The target is Cupin from Pseudomonadota, possibly a single domain of the full protein: MLLPHITTDEHGHSLLGEVDLNMEPLGGFGGRDATYFRRIQAATQDVEYWRIGHALPGHFVDFAPTGASTFFAVFSGQMHMTVSNGESVQLARGDMMLAQDIAGQGHMTRFIGQEPCTYLMITMPGGFK
The starting design is an antibody Fv, a heavy chain (HC) and a light chain (LC): VH: EVQLVESGGGLVQPGGSLRLSCAASGFTIDDYFMSWVRQAPGKGLEWVATISDDGGSTYYLDSVKGRFTISRDSSKNTLYLQMNSLRAEDTAVYYCAPSMYGAFSYWGQGTLVTVSS VL: DIQMTQSPSSLSASVGDRVTITCKASQNVGILLAWYQQKPGKAPKTLIYLISNLETGVPSRFSGSGSGTDFTLTISSLQPEDFATYFCLQQFGGRATFGQGTKVEIK

The predicted pose of the binder on its target:
Amino acid sequence: MLLPHITTDEHGHSLLGEVDLNMEPLGGFGGRDATYFRRIQAATQDVEYWRIGHALPGHFVDFAPTGASTFFAVFSGQMHMTVSNGESVQLARGDMMLAQDIAGQGHMTRFIGQEPCTYLMITMPGGFK
Amino acid sequence: EVQLVESGGGLVQPGGSLRLSCAASGFTIDDYFMSWVRQAPGKGLEWVATISDDGGSTYYLDSVKGRFTISRDSSKNTLYLQMNSLRAEDTAVYYCAPSMYGAFSYWGQGTLVTVSS
Amino acid sequence: DIQMTQSPSSLSASVGDRVTITCKASQNVGILLAWYQQKPGKAPKTLIYLISNLETGVPSRFSGSGSGTDFTLTISSLQPEDFATYFCLQQFGGRATFGQGTKVEIK
Repeated sequence: MLLPHITTDEHGHSLLGEVDLNMEPLGGFGGRDATYFRRIQAATQDVEYWRIGHALPGHFVDFAPTGASTFFAVFSGQMHMTVSNGESVQLARGDMMLAQDIAGQGHMTRFIGQEPCTYLMITMPGGFK
Repeated sequence: EVQLVESGGGLVQPGGSLRLSCAASGFTIDDYFMSWVRQAPGKGLEWVATISDDGGSTYYLDSVKGRFTISRDSSKNTLYLQMNSLRAEDTAVYYCAPSMYGAFSYWGQGTLVTVSS
Repeated sequence: DIQMTQSPSSLSASVGDRVTITCKASQNVGILLAWYQQKPGKAPKTLIYLISNLETGVPSRFSGSGSGTDFTLTISSLQPEDFATYFCLQQFGGRATFGQGTKVEIK
């Protein structure tokens, strides 16, 4: 599963790319029969905290690094993220992304469209596994 | 309507202290990176300090680091610059401004600080 | 720290002239480049942000261009109210640097 990914290069510029969550099969319930349950999941992450955000249209967070690896999931509305070279990604309902621009110029986030943006923000101080 | 009113400037001797204030209205200072920018008489613009929107990070011009402290009071919607150990080269008009889209979007009228024996 | 060098330091021009001011950064600054106008005794006014976006109320005769380290402010047909000093600004990692300024004077 590929998600949008923001990183920082050796010159302090934020870059837009993709990260693979490397979804792996789990064993079946009870451990003996993999056909009993079929699911895949990403590696377990260490979380410092999470928040629900609610931003009105027109609000923005100017260029800044995240401070720590941060996972975003959008429940409603639209979030638009711009990196150092002007490339951008737009996130809507059901979209997720990973921000790891923990130093340098960082990225700018705009909340666009006609409705408020409700989102989950998860901070992972040890990085993303 | 956005307004920024700087105050607290004046004449001070070298080694003295001043605290500048910037009262904001028409927007909430906690939503933006807030900065102090100064201009010596007849000279160009010089960025001095920035405080992040969440207040967790501060940044300083190297020549003022350790002498100046940027801070804010959210209940008064007011930005501050505590200036200690003032030097003649700190003489300037001091402006406050929010950062929007990587630019200082609105400016006050400034407050004059004169450091002189 | 990133240094910003403007050229020229001053220029003389007539009403109707096309004016070009350049700003060079000591390293790549991405899109975080803005332009300001300042008249004597006044606070600076934002003209352009993110290289090329005109601030609200700025006349279309102003334009910005460039990328990376080399940036240009252009006034397509100079007007009497455009005689002022112009500054570029970059921001990087919470720090900021202005160019030294370009004074535009009546010829």

Where does the binder sit? It covers a patch built from strands and the loops beside them. HC reaches the target's His59, Phe60, Asp62, Ala64, Met108 and Arg110, while LC reaches the target's Gly12, His13, Phe63, Ser84, Asn85, Gly86 and Gln105. Residues are numbered sequentially along each chain. Every structure here, and every gain, loss or tie, is a computed estimate and not a measurement.

What happens if the first candidate carries the mutation LC Ile31Trp? Ile31 lies in CDR-L1, where its side chain rests against the target's Phe63, Asn85 and Gly86 and its backbone pairs with the backbone of Ser84.

Result: The mutation is predicted to be strongly deleterious, and the starting design stays the best design so far. The model no longer settles on a reliable arrangement of the two proteins, so no new contacts can be read. Tryptophan is much larger than isoleucine, and probably too bulky for this spot.

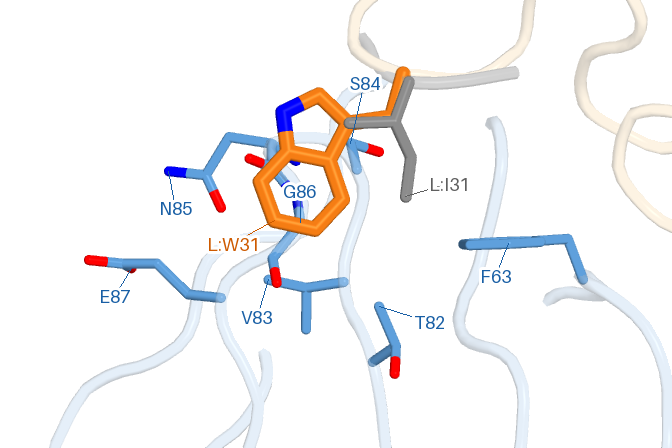
LC Ile31Trp laid onto the earlier design's pose, with the old side chain in gray, the new one in orange and target residues, including Phe63, Ser84, Asn85 and Gly86, in blue. Throughout, dashed lines are the polar contacts of just the one model drawn; the text counts only contacts that most of the models share.

Does LC Val29Leu change anything? Val29, also in CDR-L1, touches the target through its backbone, which hydrogen-bonds to Gln105.

Result: This one is predicted to be neutral, so the starting design is kept. Leu29 keeps the backbone hydrogen bond, and the neighboring LC Leu32 now also touches the target's Gln105. Exchanging one greasy side chain for a slightly larger one seems to matter little here.

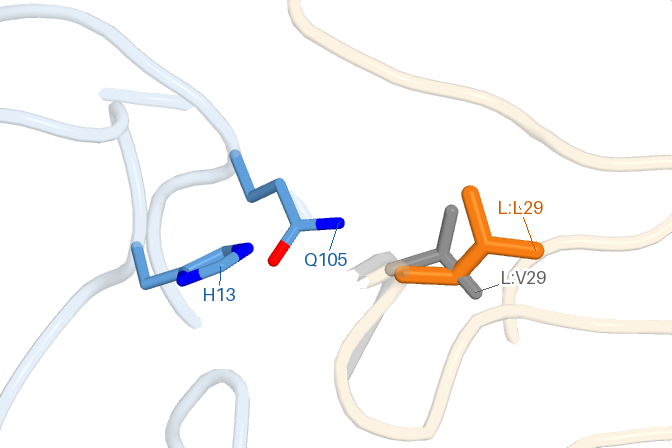
Close-up of LC Val29Leu with the target's His13 and Gln105.

How does the candidate LC Phe92Thr fare? Phe92 is in CDR-L3, and its ring lies against the target's Gly12, His13 and Gln105.

Result: It is expected to be a far weaker binder, and the starting design remains in place. The predicted complex loses its definition, leaving no contacts to compare. Threonine is small and has no ring, so it likely cannot replace the surface that phenylalanine offers.

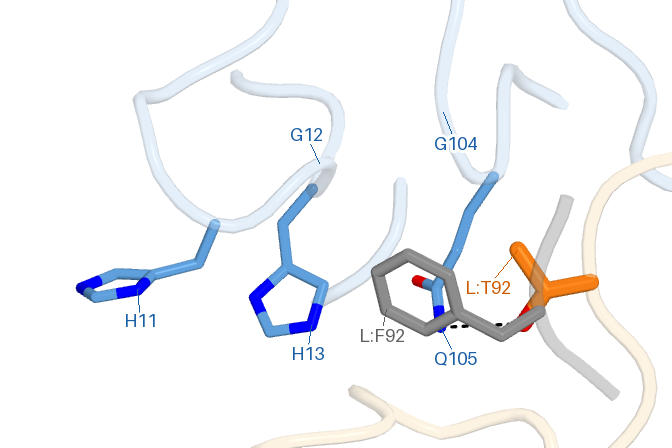
Close-up of LC Phe92Thr with target residues including Gly12, His13 and Gln105.

What if position 29 takes a charge, as in LC Val29Asp? In the best design so far, Val29 still makes its backbone hydrogen bond to the target's Gln105.

Result: A large loss is predicted, and the mutation is not kept. The model cannot place this candidate on the target with any confidence. Since leucine is tolerated at the same position, the negative charge is a more likely culprit than the change as such.

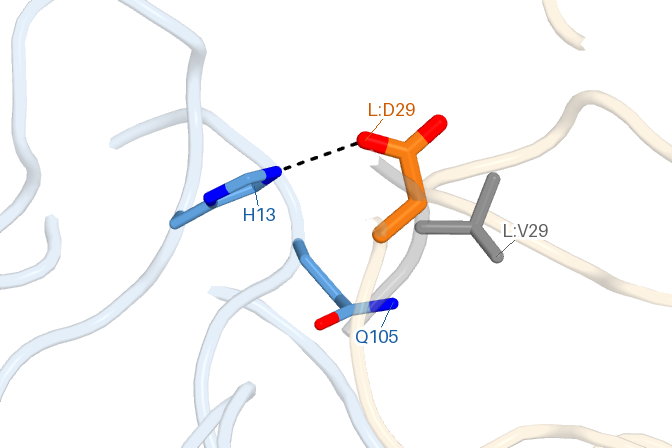
Close-up of LC Val29Asp with the target's His13 and Gln105.

Can a small greasy residue serve at position 92, as in LC Phe92Val? The phenylalanine it replaces covers the target's Gly12, His13 and Gln105.

Result: The candidate is predicted to be strongly deleterious, and the starting design stands. Once more, no dependable binding arrangement emerges. Valine is hydrophobic, so greasiness alone appears not to be enough; its smaller size and missing ring are the probable shortfall.

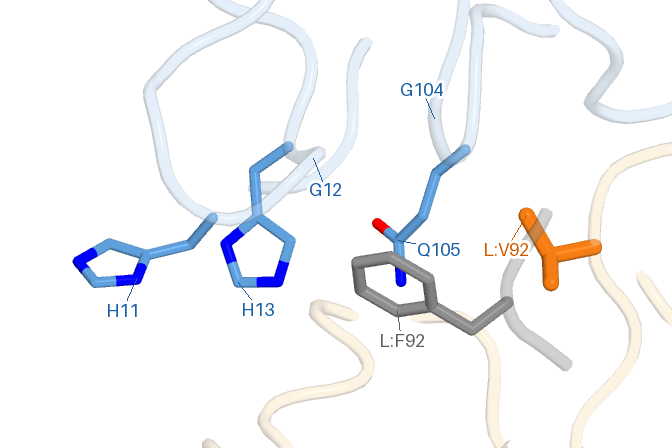
Close-up of LC Phe92Val with target residues including Gly12, His13 and Gln105.

What does HC Met100Gln do? Met100 sits in CDR-H3 and lies against the target's Phe60.

Result: No real change is expected; the mutation is neutral and is not carried forward. Gln100 still lies against Phe60. The two side chains are similar in length, which may be why a polar one can stand in.

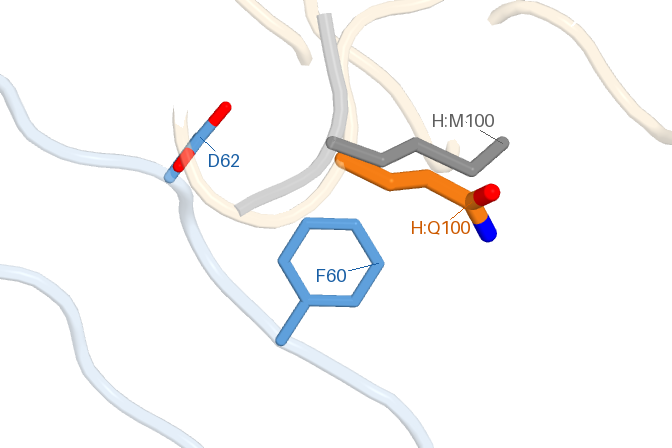
Close-up of HC Met100Gln with the target's Phe60 and Asp62.

Is there room for adjustment at LC Leu32Val? Leu32, in CDR-L1, contacts the target's Phe63.

Result: The mutation is predicted to be beneficial, and LC Leu32Val becomes part of the best design so far. Val32 keeps Phe63 and adds contact with the target's Gln105. That extra contact cannot be the whole explanation, because Val29Leu also brought residue 32 onto Gln105 without a predicted gain. The smaller side chain may simply fit better.

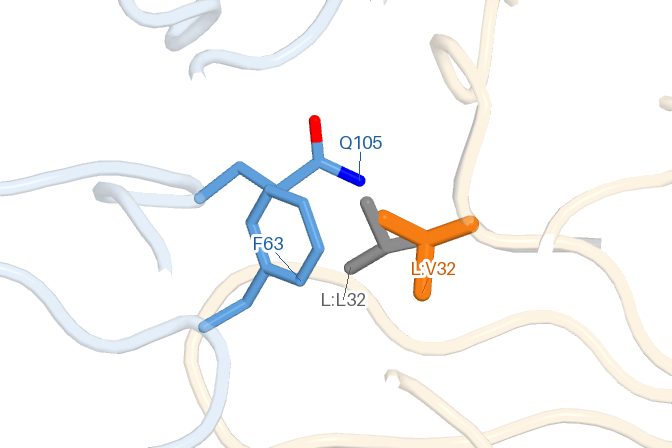
Close-up of LC Leu32Val with the target's Phe63 and Gln105.

With Val32 in place, what does LC Phe92Met bring? Phe92 continues to cover the target's Gly12, His13 and Gln105.

Result: It is expected to be a weaker binder, so Phe92 stays. Met92 still reaches His13 and Gln105 but gives up Gly12. Methionine is long and hydrophobic, which may preserve part of the contact, yet it lacks the flat aromatic ring.

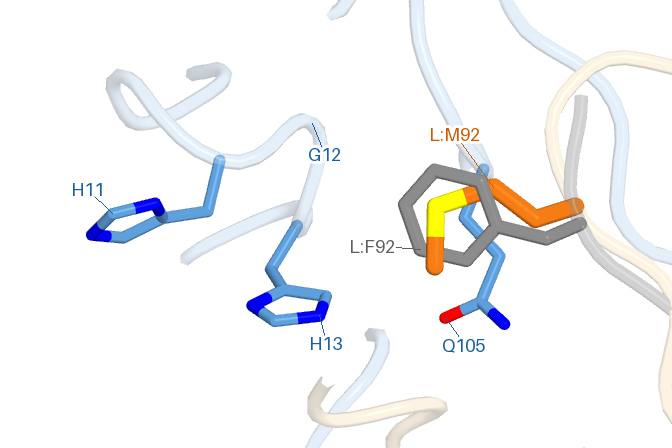
Close-up of LC Phe92Met with the target's His11, Gly12, His13 and Gln105.

Could an acidic residue at the same position, LC Phe92Asp, engage the target's His13? The ring it removes touches that histidine along with Gly12 and Gln105.

Result: The prediction is strongly deleterious, and the best design so far is unchanged. The modelled complex gives no trustworthy placement, so any pairing with His13 remains unseen. A small, charged side chain probably cannot make up for a lost aromatic surface.

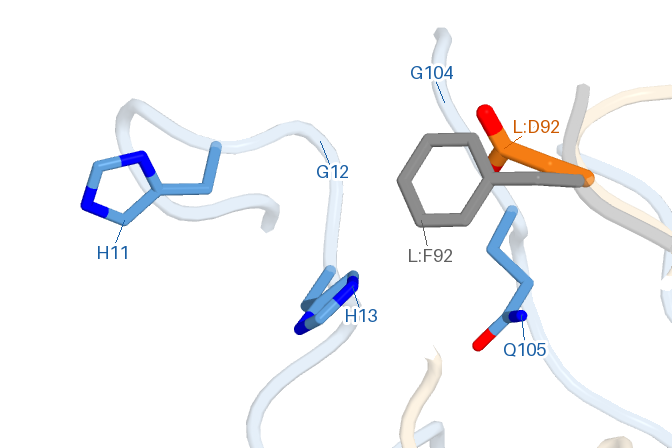
Close-up of LC Phe92Asp with target residues including Gly12, His13 and Gln105.

What about the edge of the site, with LC Leu50Ile? Leu50, in CDR-L2, makes only glancing contact with the target's Phe63 and Met108.

Result: This candidate is predicted to be deleterious, and Leu50 is retained. Ile50 grazes Phe63 and no longer reaches Met108. The two residues are equal in size and equally greasy, so such a faint change in contact hardly explains the loss.

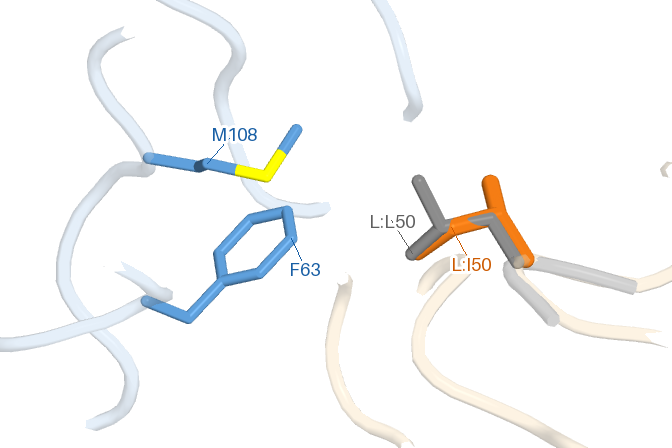
Close-up of LC Leu50Ile with the target's Phe63 and Met108.

Does a larger side chain help at LC Gly93Tyr? Gly93, in CDR-L3, has no side chain and brushes the target's Gly104 and Gln105.

Result: It is expected to be a weaker binder, and glycine is kept. Tyr93 does lie against the target's Ala103 and Gly104, so the contacts themselves do not account for the drop. One possibility is that a bulky residue disturbs a loop that relies on a small one.

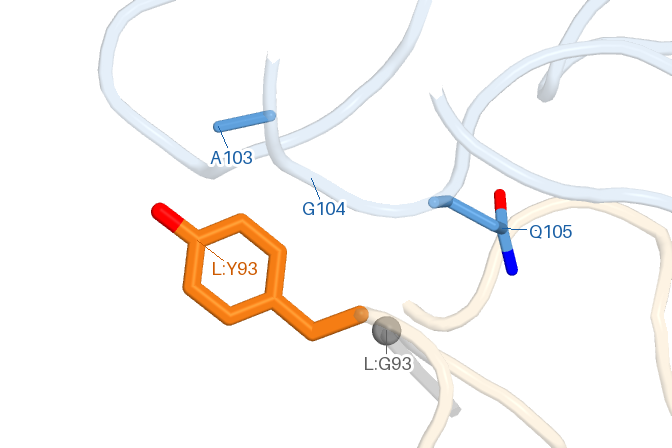
Close-up of LC Gly93Tyr with the target's Ala103, Gly104 and Gln105.

What follows from HC Ala103Val? Ala103 is in CDR-H3 and only skims the target's Asp62.

Result: The mutation is predicted to be deleterious, and the best design so far keeps its alanine. Val103 holds no lasting contact with the target. The slight touch that disappears seems too small to explain the result; the added bulk may be unwelcome within the loop.

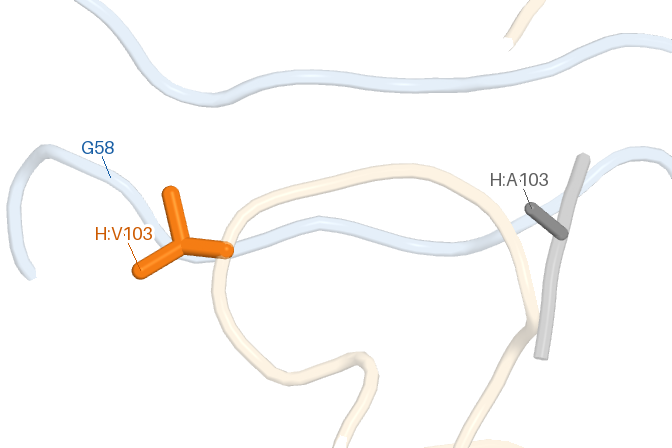
HC Ala103Val, with the old binder laid onto the new pose and the target's Gly58 drawn.

How does the design respond to HC Ser99Trp? Ser99, in CDR-H3, hydrogen-bonds to the target's Asp62.

Result: A weaker binder is expected, and serine stays. Trp99 lies against Asp62, but the hydrogen bond is gone. A large, mostly greasy surface is probably a poor substitute for a small polar partner beside a negatively charged residue.

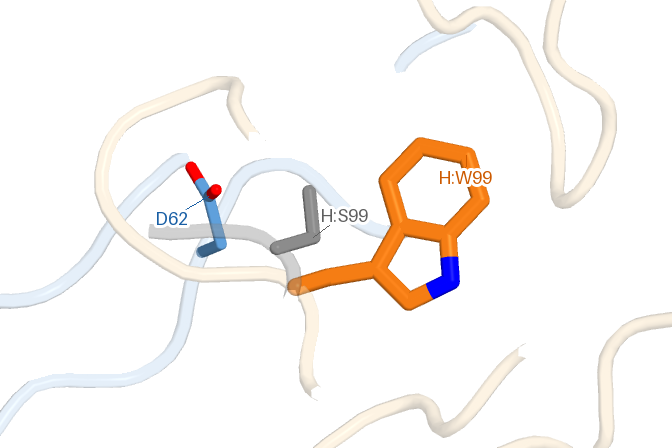
Close-up of HC Ser99Trp with the target's Asp62.

What if position 92 receives a larger aromatic, LC Phe92Trp? Phe92 contacts the target's Gly12, His13 and Gln105.

Result: The candidate is predicted to be a stronger binder, and Trp92 joins Val32 in the best design so far. Trp92 keeps the old contacts and adds the target's His11 and Gly104, in line with its broader aromatic surface. Elsewhere, HC Asp31 gains a hydrogen bond to His59 and a backbone pairing with Phe60, and the HC Tyr32 side chain bonds to the backbone of Gly58. LC Ile31 loses its contact with Phe63. How much these distant shifts contribute is unclear.

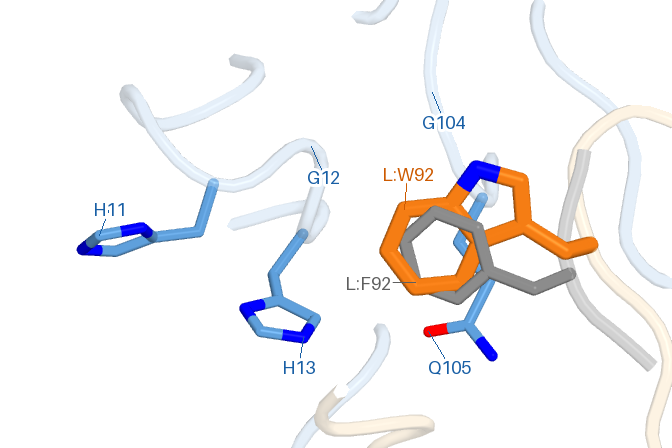
Close-up of LC Phe92Trp with the target's His11, Gly12, His13, Gly104 and Gln105.

And what does the neighboring LC Gln91Tyr do? Gln91, in CDR-L3, meets the target through its backbone, which hydrogen-bonds to Gln105.

Result: This mutation is predicted to be beneficial and is carried forward. Tyr91 keeps the backbone bond while its side chain now covers the target's Asp62 and Phe63; an aromatic ring beside Phe63 is a plausible source of the gain. LC Gly94 also pairs with the backbone of Phe63. In exchange, Trp92 lets go of His11, and Gly93 loses its backbone pairing with Gly104.

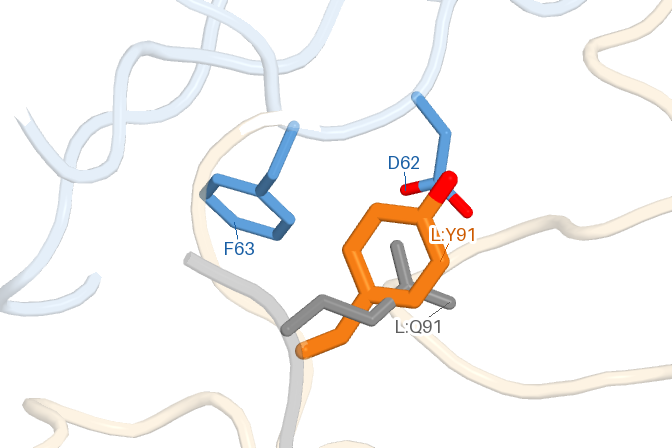
Close-up of LC Gln91Tyr with the target's Asp62 and Phe63.

Which design comes out on top? It is the one combining LC Leu32Val, LC Phe92Trp and LC Gln91Tyr, and it is predicted to be a far stronger binder than the starting design: VH: EVQLVESGGGLVQPGGSLRLSCAASGFTIDDYFMSWVRQAPGKGLEWVATISDDGGSTYYLDSVKGRFTISRDSSKNTLYLQMNSLRAEDTAVYYCAPSMYGAFSYWGQGTLVTVSS VL: DIQMTQSPSSLSASVGDRVTITCKASQNVGIVLAWYQQKPGKAPKTLIYLISNLETGVPSRFSGSGSGTDFTLTISSLQPEDFATYFCLQYWGGRATFGQGTKVEIK

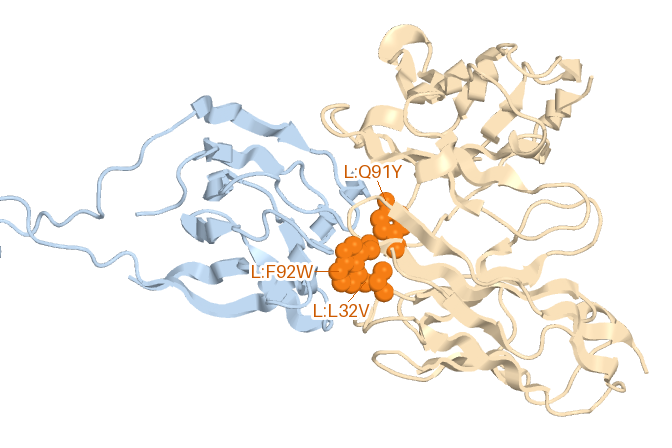
The whole final complex, with the target in pale blue, the binder in pale orange and the side chains that differ from the start as orange spheres.

What, then, does this target want from a binder? The predictions favor a broad aromatic residue at LC 92, against the target's Gly12, His13, Gly104 and Gln105. Tryptophan does best there, phenylalanine comes next, methionine is weaker, and threonine, valine and aspartate all fare very badly. Beside it, tyrosine at LC 91 is favored over glutamine, covering Asp62 and Phe63, and at LC 32 valine is favored over leucine.

Other positions call for restraint. LC 29 accepts valine or leucine but not aspartate, and LC 31 does not accept tryptophan in place of isoleucine. In HC, a small polar serine at 99 suits the target's Asp62 better than tryptophan, while position 100 takes methionine or glutamine equally well. Leucine at LC 50, glycine at LC 93 and alanine at HC 103 are best left alone, though the contacts do not clearly say why.

The final model also shows HC Asp54 in a salt bridge with the target's Arg51, and HC Tyr101 against Phe60, Met108 and Arg110. Neither residue is varied here, so their importance is an expectation only. Overall, the predictions favor aromatic surface at LC 91 and 92, and advise against a charge at LC 29 or 92 and against added bulk at LC 31, LC 93, HC 99 and HC 103.